A two-helix minibinder against a bacterial glyoxalase

The starting design is a 64-residue minibinder that lays two helices against a bacterial glyoxalase. All structures and outcomes here are computed predictions, not experimental measurements.

Target sequence: MKKVAIILSGCGVYDGAEIHEAVLTMLAVRLAGASYRCFAPDKTQLHVINHLTGQPQPDETRNVLVESARIARGDIQPLSDCHARDFDVCLVPGGFGAAKNLCSFATEGSAMSVDSEVVRVCREFSQADKPLGYACISPAMVAKIHGEGISVTIGNDKETALALENMGAKHVNCEVNDVVLDKAHKVVTTPAYMLATNIEQAWEGIQKWVMQVLALAEKHHTF

Starting design: QNLTPAQEEEAERRIKRIAVLYKAFFKYADRMHGGSPNYDVGMAAAKQMFEDRKQIIVEKVAAQ

Computed backbone of the complex, before any changes:
């Protein structure tokens, strides 16, 4: 049975992980007969957003790990406890919290840096020749983590694609129900809510994305 | 803020870099909230967050 690490970035699309993407990722992993473990950085969120109104709440403070526990139903560990030796694949669902809390894209754009624990974990997977998947806006981190020339997608938004290319990635346009595979790095990306207009469109692409990443892990035999 | 021409150019570069994410947010909000009572509130909040980030950039550049 394959074991999957899932990195969450909070709880809610505007200030954390995209809840649909996180839950659909969990569902796709379980339907494939694999298990998963959730992780999130133990840090203050950049923003707190009232999702009913869209309004920022500047007098509120939330913790990324504590909020991610709302999605994981309490079954989550700090990212500092995540080690690639314990898993077969790593998946990073999106949400604008990925751009706010896992890296500084929201405050520095293409000049951004990635959280040091996110870098450590994701590089541990690649150094172990283990596949990774990034969804939605999360592919914005890929070139900063894995190096230049890596093929990725966020769908078809030209300005976002240019920002990724300014960071060293090779952007490939992609439909909502499809994926982009970089075979050399074993990185799979998919647009998810960068293109999806409803949950069933998001599901179709996310299921394919999870299945593709798990298929790359079939080359890792325990014996 | 009274920025030098060089400081204005630097602030504009930084603002353009972050504008990418906020434009993606506006497109997301339009796609998901188009025609809903909360749409105008969501767009106003997103625009204000962007203005706040622009002001932070201007202040950082002015302090250099």

Helix 1 supplies most of the interface. Its Leu21, Phe25, Tyr28 and Met32 cover a largely aromatic surface that includes target Tyr14, Phe96, Phe105 and Tyr193. Alongside, binder Lys23 and Lys27 form salt bridges with target Glu159 and Asp157, and binder Arg31 hydrogen bonds to the target backbone. Helix 2 follows the target loop from His47 to Pro56.

1. In the L21N/H33F variant, predicted recognition of the target is far poorer than in the starting design. Binder Leu21 sits among target Phe96, Ala99, Phe105 and Ala106, and binder His33 hydrogen bonds to target Tyr14. The variant cannot be placed reliably, so its contacts are unknown. A polar asparagine in that hydrophobic pocket is a plausible cost, though the two mutations are not separated.

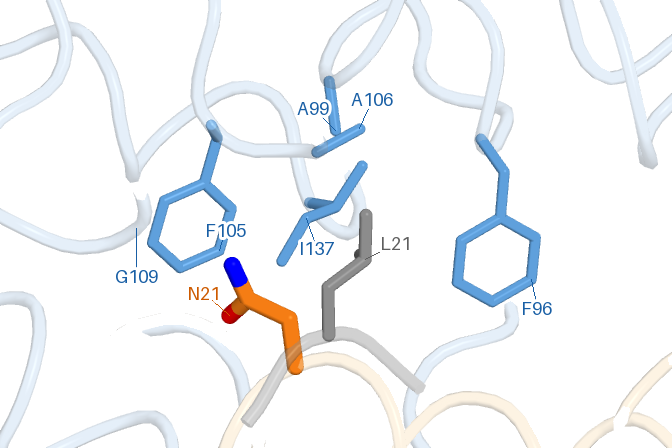
L21N, overlaid on the earlier pose near target Phe96 and Phe105, with the old side chain gray, the new one orange and target residues blue. Dashes in these pictures mark polar contacts in a single prediction; the text counts only contacts that most of the models share.

2. With F25M/M49E, the binder likely ranks far above the starting design, and both mutations are carried forward. Met25 keeps the phenylalanine's contacts with target Tyr14 and Phe96. Glu49 gives up target Ile49 and Pro56 but gains a hydrogen bond to target His47 and a salt bridge with target Lys100. This pairing may outweigh the loss of binder His33's hydrogen bond, although Met25 could also contribute.

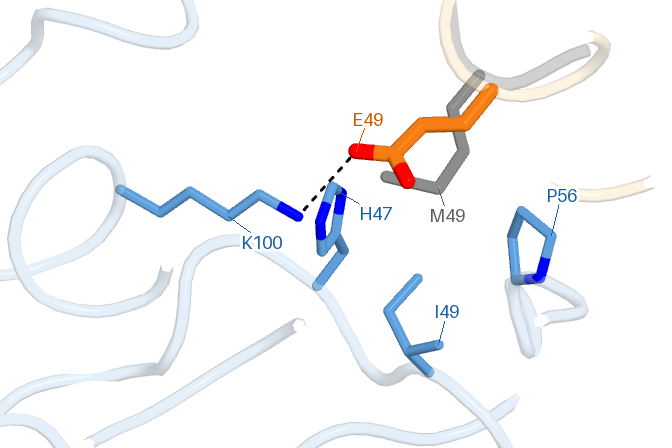
M49E beside target His47, Ile49, Pro56 and Lys100.

3. The V20K/M25V variant is predicted to bind far less strongly than the best design so far. Binder Val20 rests against target Glu159, Thr160 and Ala163, and binder Met25 against target Tyr14 and Phe96, but no dependable arrangement emerges for their replacements. Lysine may crowd the target helix, or the short, branched valine may fail to reach the aromatic rings.

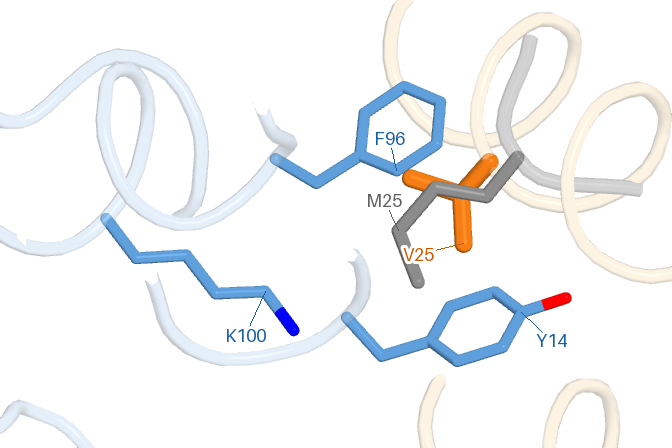
M25V, overlaid on the earlier pose near target Tyr14 and Phe96.

4. In the R17E/R53P variant, modelled recognition is far poorer. Position 17 trades contact with target Ala111 for hydrogen bonds to target Ser110 and Asn166, while Pro53 still meets target Thr107. Elsewhere, some contacts form, while binder Val20 and Arg31 lose others. Proline lacks a backbone amide hydrogen and may disturb helix 2, a cost that extra interface bonds need not repay.

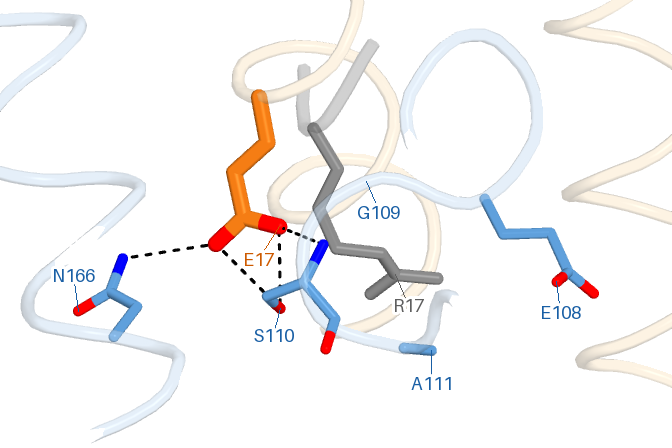
R17E near target Ser110, Ala111 and Asn166.

5. With Y28F, the binder likely ranks alongside the best design so far. Either ring lies against target Val13, Tyr14, Phe96 and Tyr193, which suggests that the hydroxyl adds little. A tie is not carried forward, so binder Tyr28 stays.

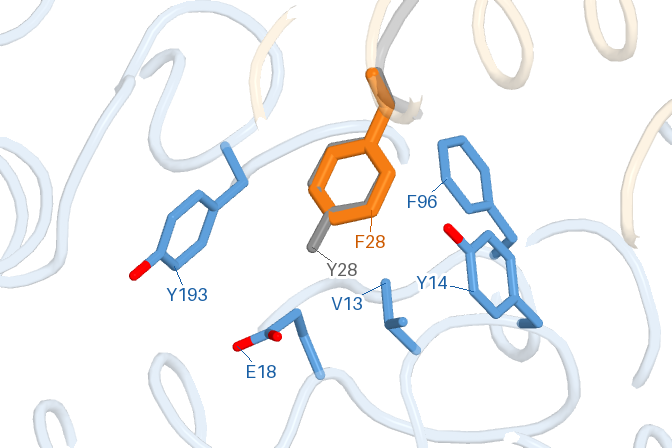
Y28F among target Val13, Tyr14, Phe96 and Tyr193.

6. The A46E variant is expected to bind less strongly. Binder Ala46 has no lasting contact with the target, and glutamate only grazes target Gly54. The contacts explain little, though bringing a charge near the interface without a partner may be costly.

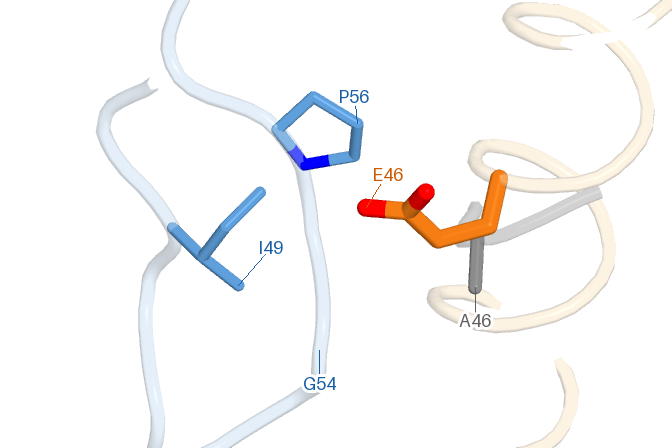
A46E near target Ile49, Gly54 and Pro56.

7. In the G42L variant, computed recognition is better, and the mutation is kept. Binder Gly42 has no persistent contact in the preceding design, whereas leucine leans on target Thr53. The hydrogen bond from binder His33 to target Tyr14 also returns. Leucine may help both by covering more surface and by favoring a helix more than glycine does.

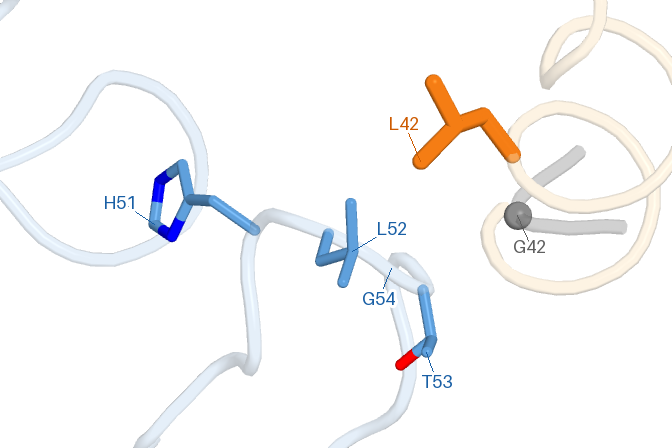
G42L beside target His51, Leu52, Thr53 and Gly54.

8. With L21F/A29I, the binder likely ranks above the best design so far, and both mutations are kept. Phe21 retains target Phe96, Ala99, Phe105 and Ala106 and exchanges Ile137 for Lys100. Ile29 reaches target Tyr14, which alanine does not steadily touch. Fuller hydrophobic contact may offset the hydrogen bonds lost by binder His33 and Glu49, but neither mutation can be credited alone.

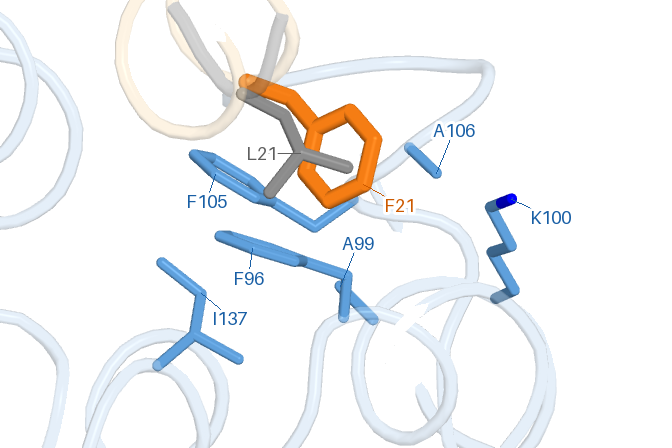
L21F among target Phe96, Ala99, Lys100, Phe105 and Ala106.

9. The H33Y variant is predicted to bind about as strongly as the best design so far. Histidine and tyrosine both merely brush target Tyr14, suggesting a peripheral position. Binder Met25 loses contact with that same target residue at no evident cost.

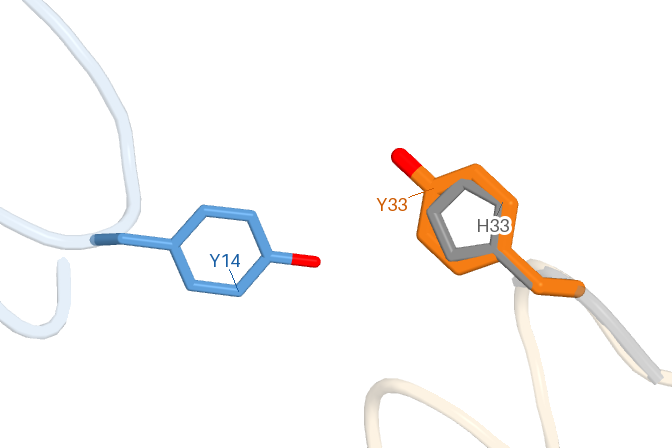
H33Y beside target Tyr14.

10. In the K23H/Y28W variant, predicted recognition is intact. His23 replaces the salt bridge to target Glu159 with a hydrogen bond, and binder Lys27 picks up a bridge to that glutamate, perhaps compensating. Trp28 meets the same target residues as tyrosine, so this site appears to accept a larger ring.

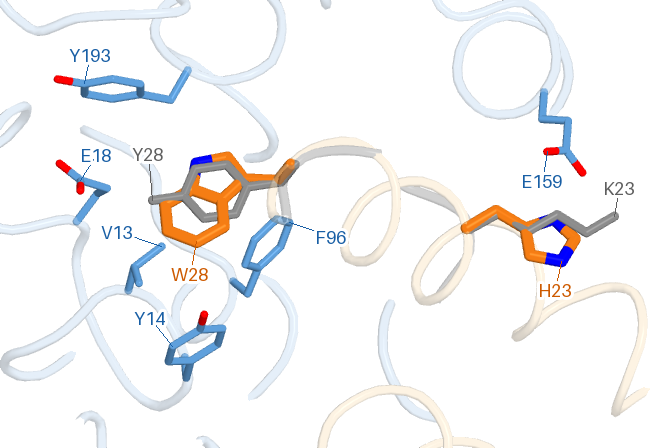
K23H/Y28W near target Glu159, Tyr14, Phe96 and Tyr193.

11. With M32I, the binder likely ranks level with the best design so far. Both side chains rest on target Tyr193 and Thr197, so this contact does not seem to need methionine's length or flexibility.

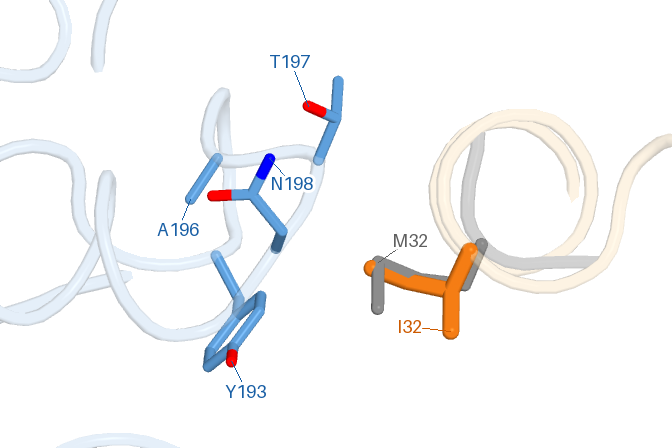
M32I beside target Tyr193 and Thr197.

12. The V20Y/Y22L variant is expected to bind far less strongly. Tyr20 keeps target Glu159 but leaves Thr160 for Leu162 and Ala163. Leu22 loses the tyrosine's faint contact with target His47, and binder Glu49 also parts from that histidine. As in step 3, a large residue at position 20 may fit poorly, but both steps include a second mutation that could be responsible.

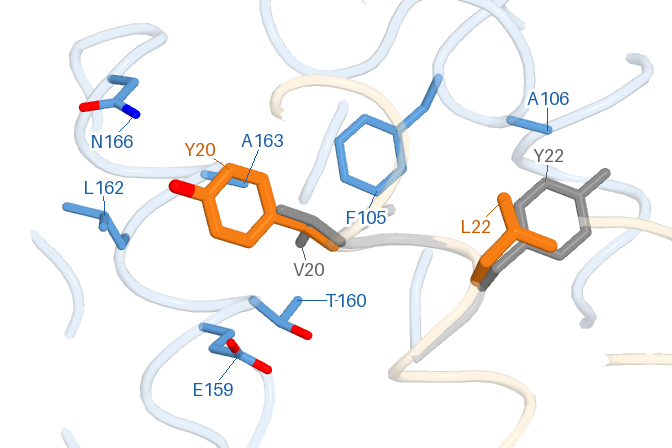
V20Y/Y22L near target Ala106, Glu159, Thr160, Leu162 and Ala163.

13. In the I29V/M32E variant, modelled recognition is about unchanged. Val29 still reaches target Tyr14, and Glu32 keeps the methionine's contacts with target Tyr193 and Thr197. Glutamate may supply these through its methylene groups while its charge stays in water.

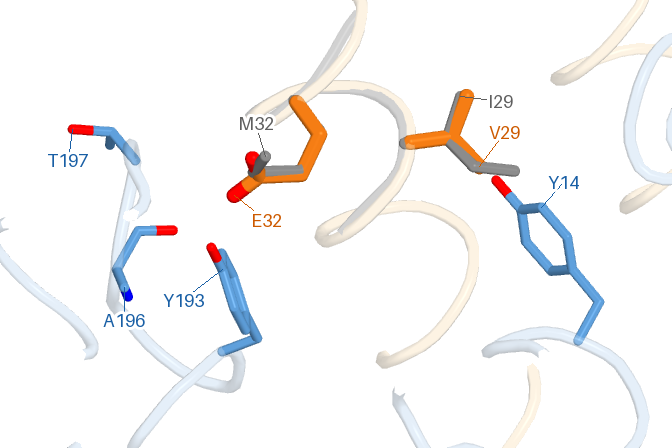
I29V/M32E near target Tyr14, Tyr193 and Thr197.

14. With R53Q, the binder likely ranks alongside the best design so far. Arginine lies against target Thr107, while glutamine only skims target Thr107 and His47. The charge seems dispensable, so the result of step 4 more plausibly reflects the proline or R17E than the loss of binder Arg53 itself.

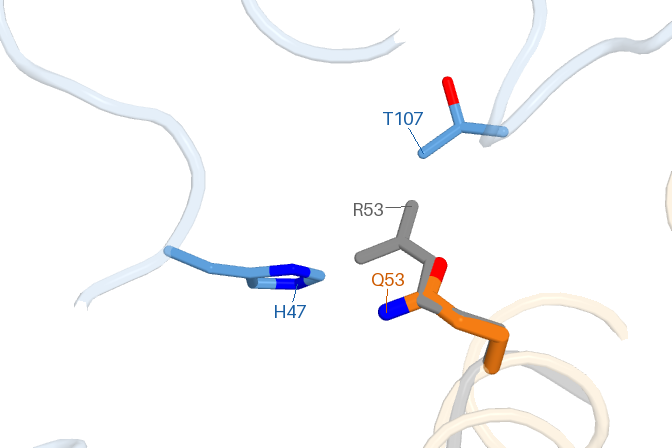
R53Q near target His47 and Thr107.

15. The L42K/R53Q variant is predicted to bind about as strongly as the best design so far. Gln53 behaves as in step 14. Lys42 exchanges leucine's contact with target Thr53 for hydrogen bonds to the backbone of target His51 and Leu52, apparently an equally useful way to hold this loop.

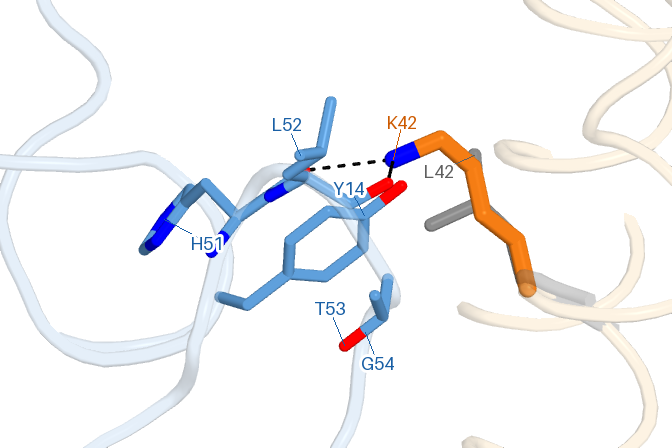
L42K beside target His51, Leu52 and Thr53.

16. In the I29V variant, computed recognition is preserved. Valine, like isoleucine, touches target Tyr14. This agrees with step 13 and suggests that isoleucine's extra carbon contributes little.

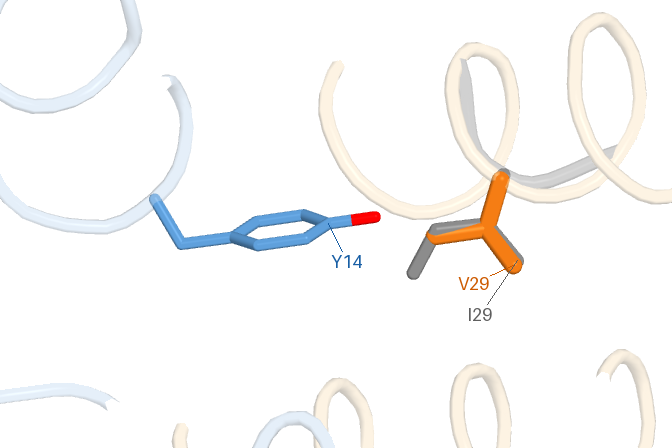
I29V beside target Tyr14.

17. With F21A/A45Q, the binder likely ranks below the best design so far. Ala21 retains only target Phe105, losing Phe96, Ala99, Lys100 and Ala106. Gln45 meets target Gly54 and Gln55 just as alanine does. The emptied pocket is therefore the likelier cause, although neither mutation is tested alone.

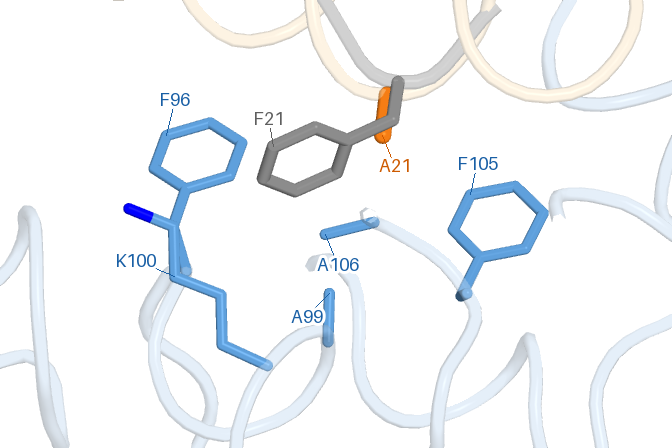
F21A among target Phe96, Ala99, Lys100, Phe105 and Ala106.

18. The V41K variant is expected to bind about as strongly as the best design so far. Lysine preserves valine's contact with target Thr53, presumably through the hydrocarbon part of its side chain.

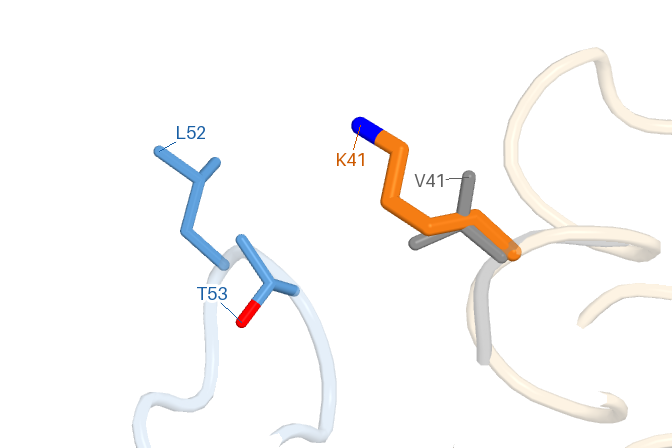
V41K near target Leu52 and Thr53.

The best design overall comes from step 8. It carries L21F/F25M/A29I/G42L/M49E, is predicted to rank far above the starting design, and has a confidently modelled interface.

Final design: QNLTPAQEEEAERRIKRIAVFYKAMFKYIDRMHGGSPNYDVLMAAAKQEFEDRKQIIVEKVAAQ

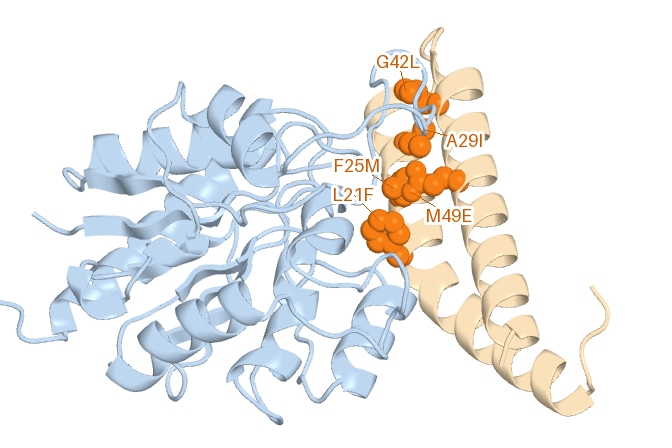
The final complex, with the target pale blue, the binder pale orange and side chains that differ from the start as orange spheres.

Against this target, the predictions favor a hydrophobic face on helix 1. That means a large nonpolar residue such as phenylalanine at position 21, beside target Phe96 and Phe105, with methionine at 25, an aromatic ring at 28, and isoleucine or valine at 29. Around this face, the favored design pairs binder Glu49 with target Lys100, binder Lys23 and Lys27 with the target's acidic side chains, and binder Arg31 with the target backbone. At binder position 42, leucine or lysine can engage the target loop.

Binder positions 32, 41 and 53 tolerate some changes of size or charge. The predictions disfavor glutamate at 46. On the less direct evidence of paired mutations, they also argue against a small or polar residue at 21, a large one at 20, and proline within helix 2.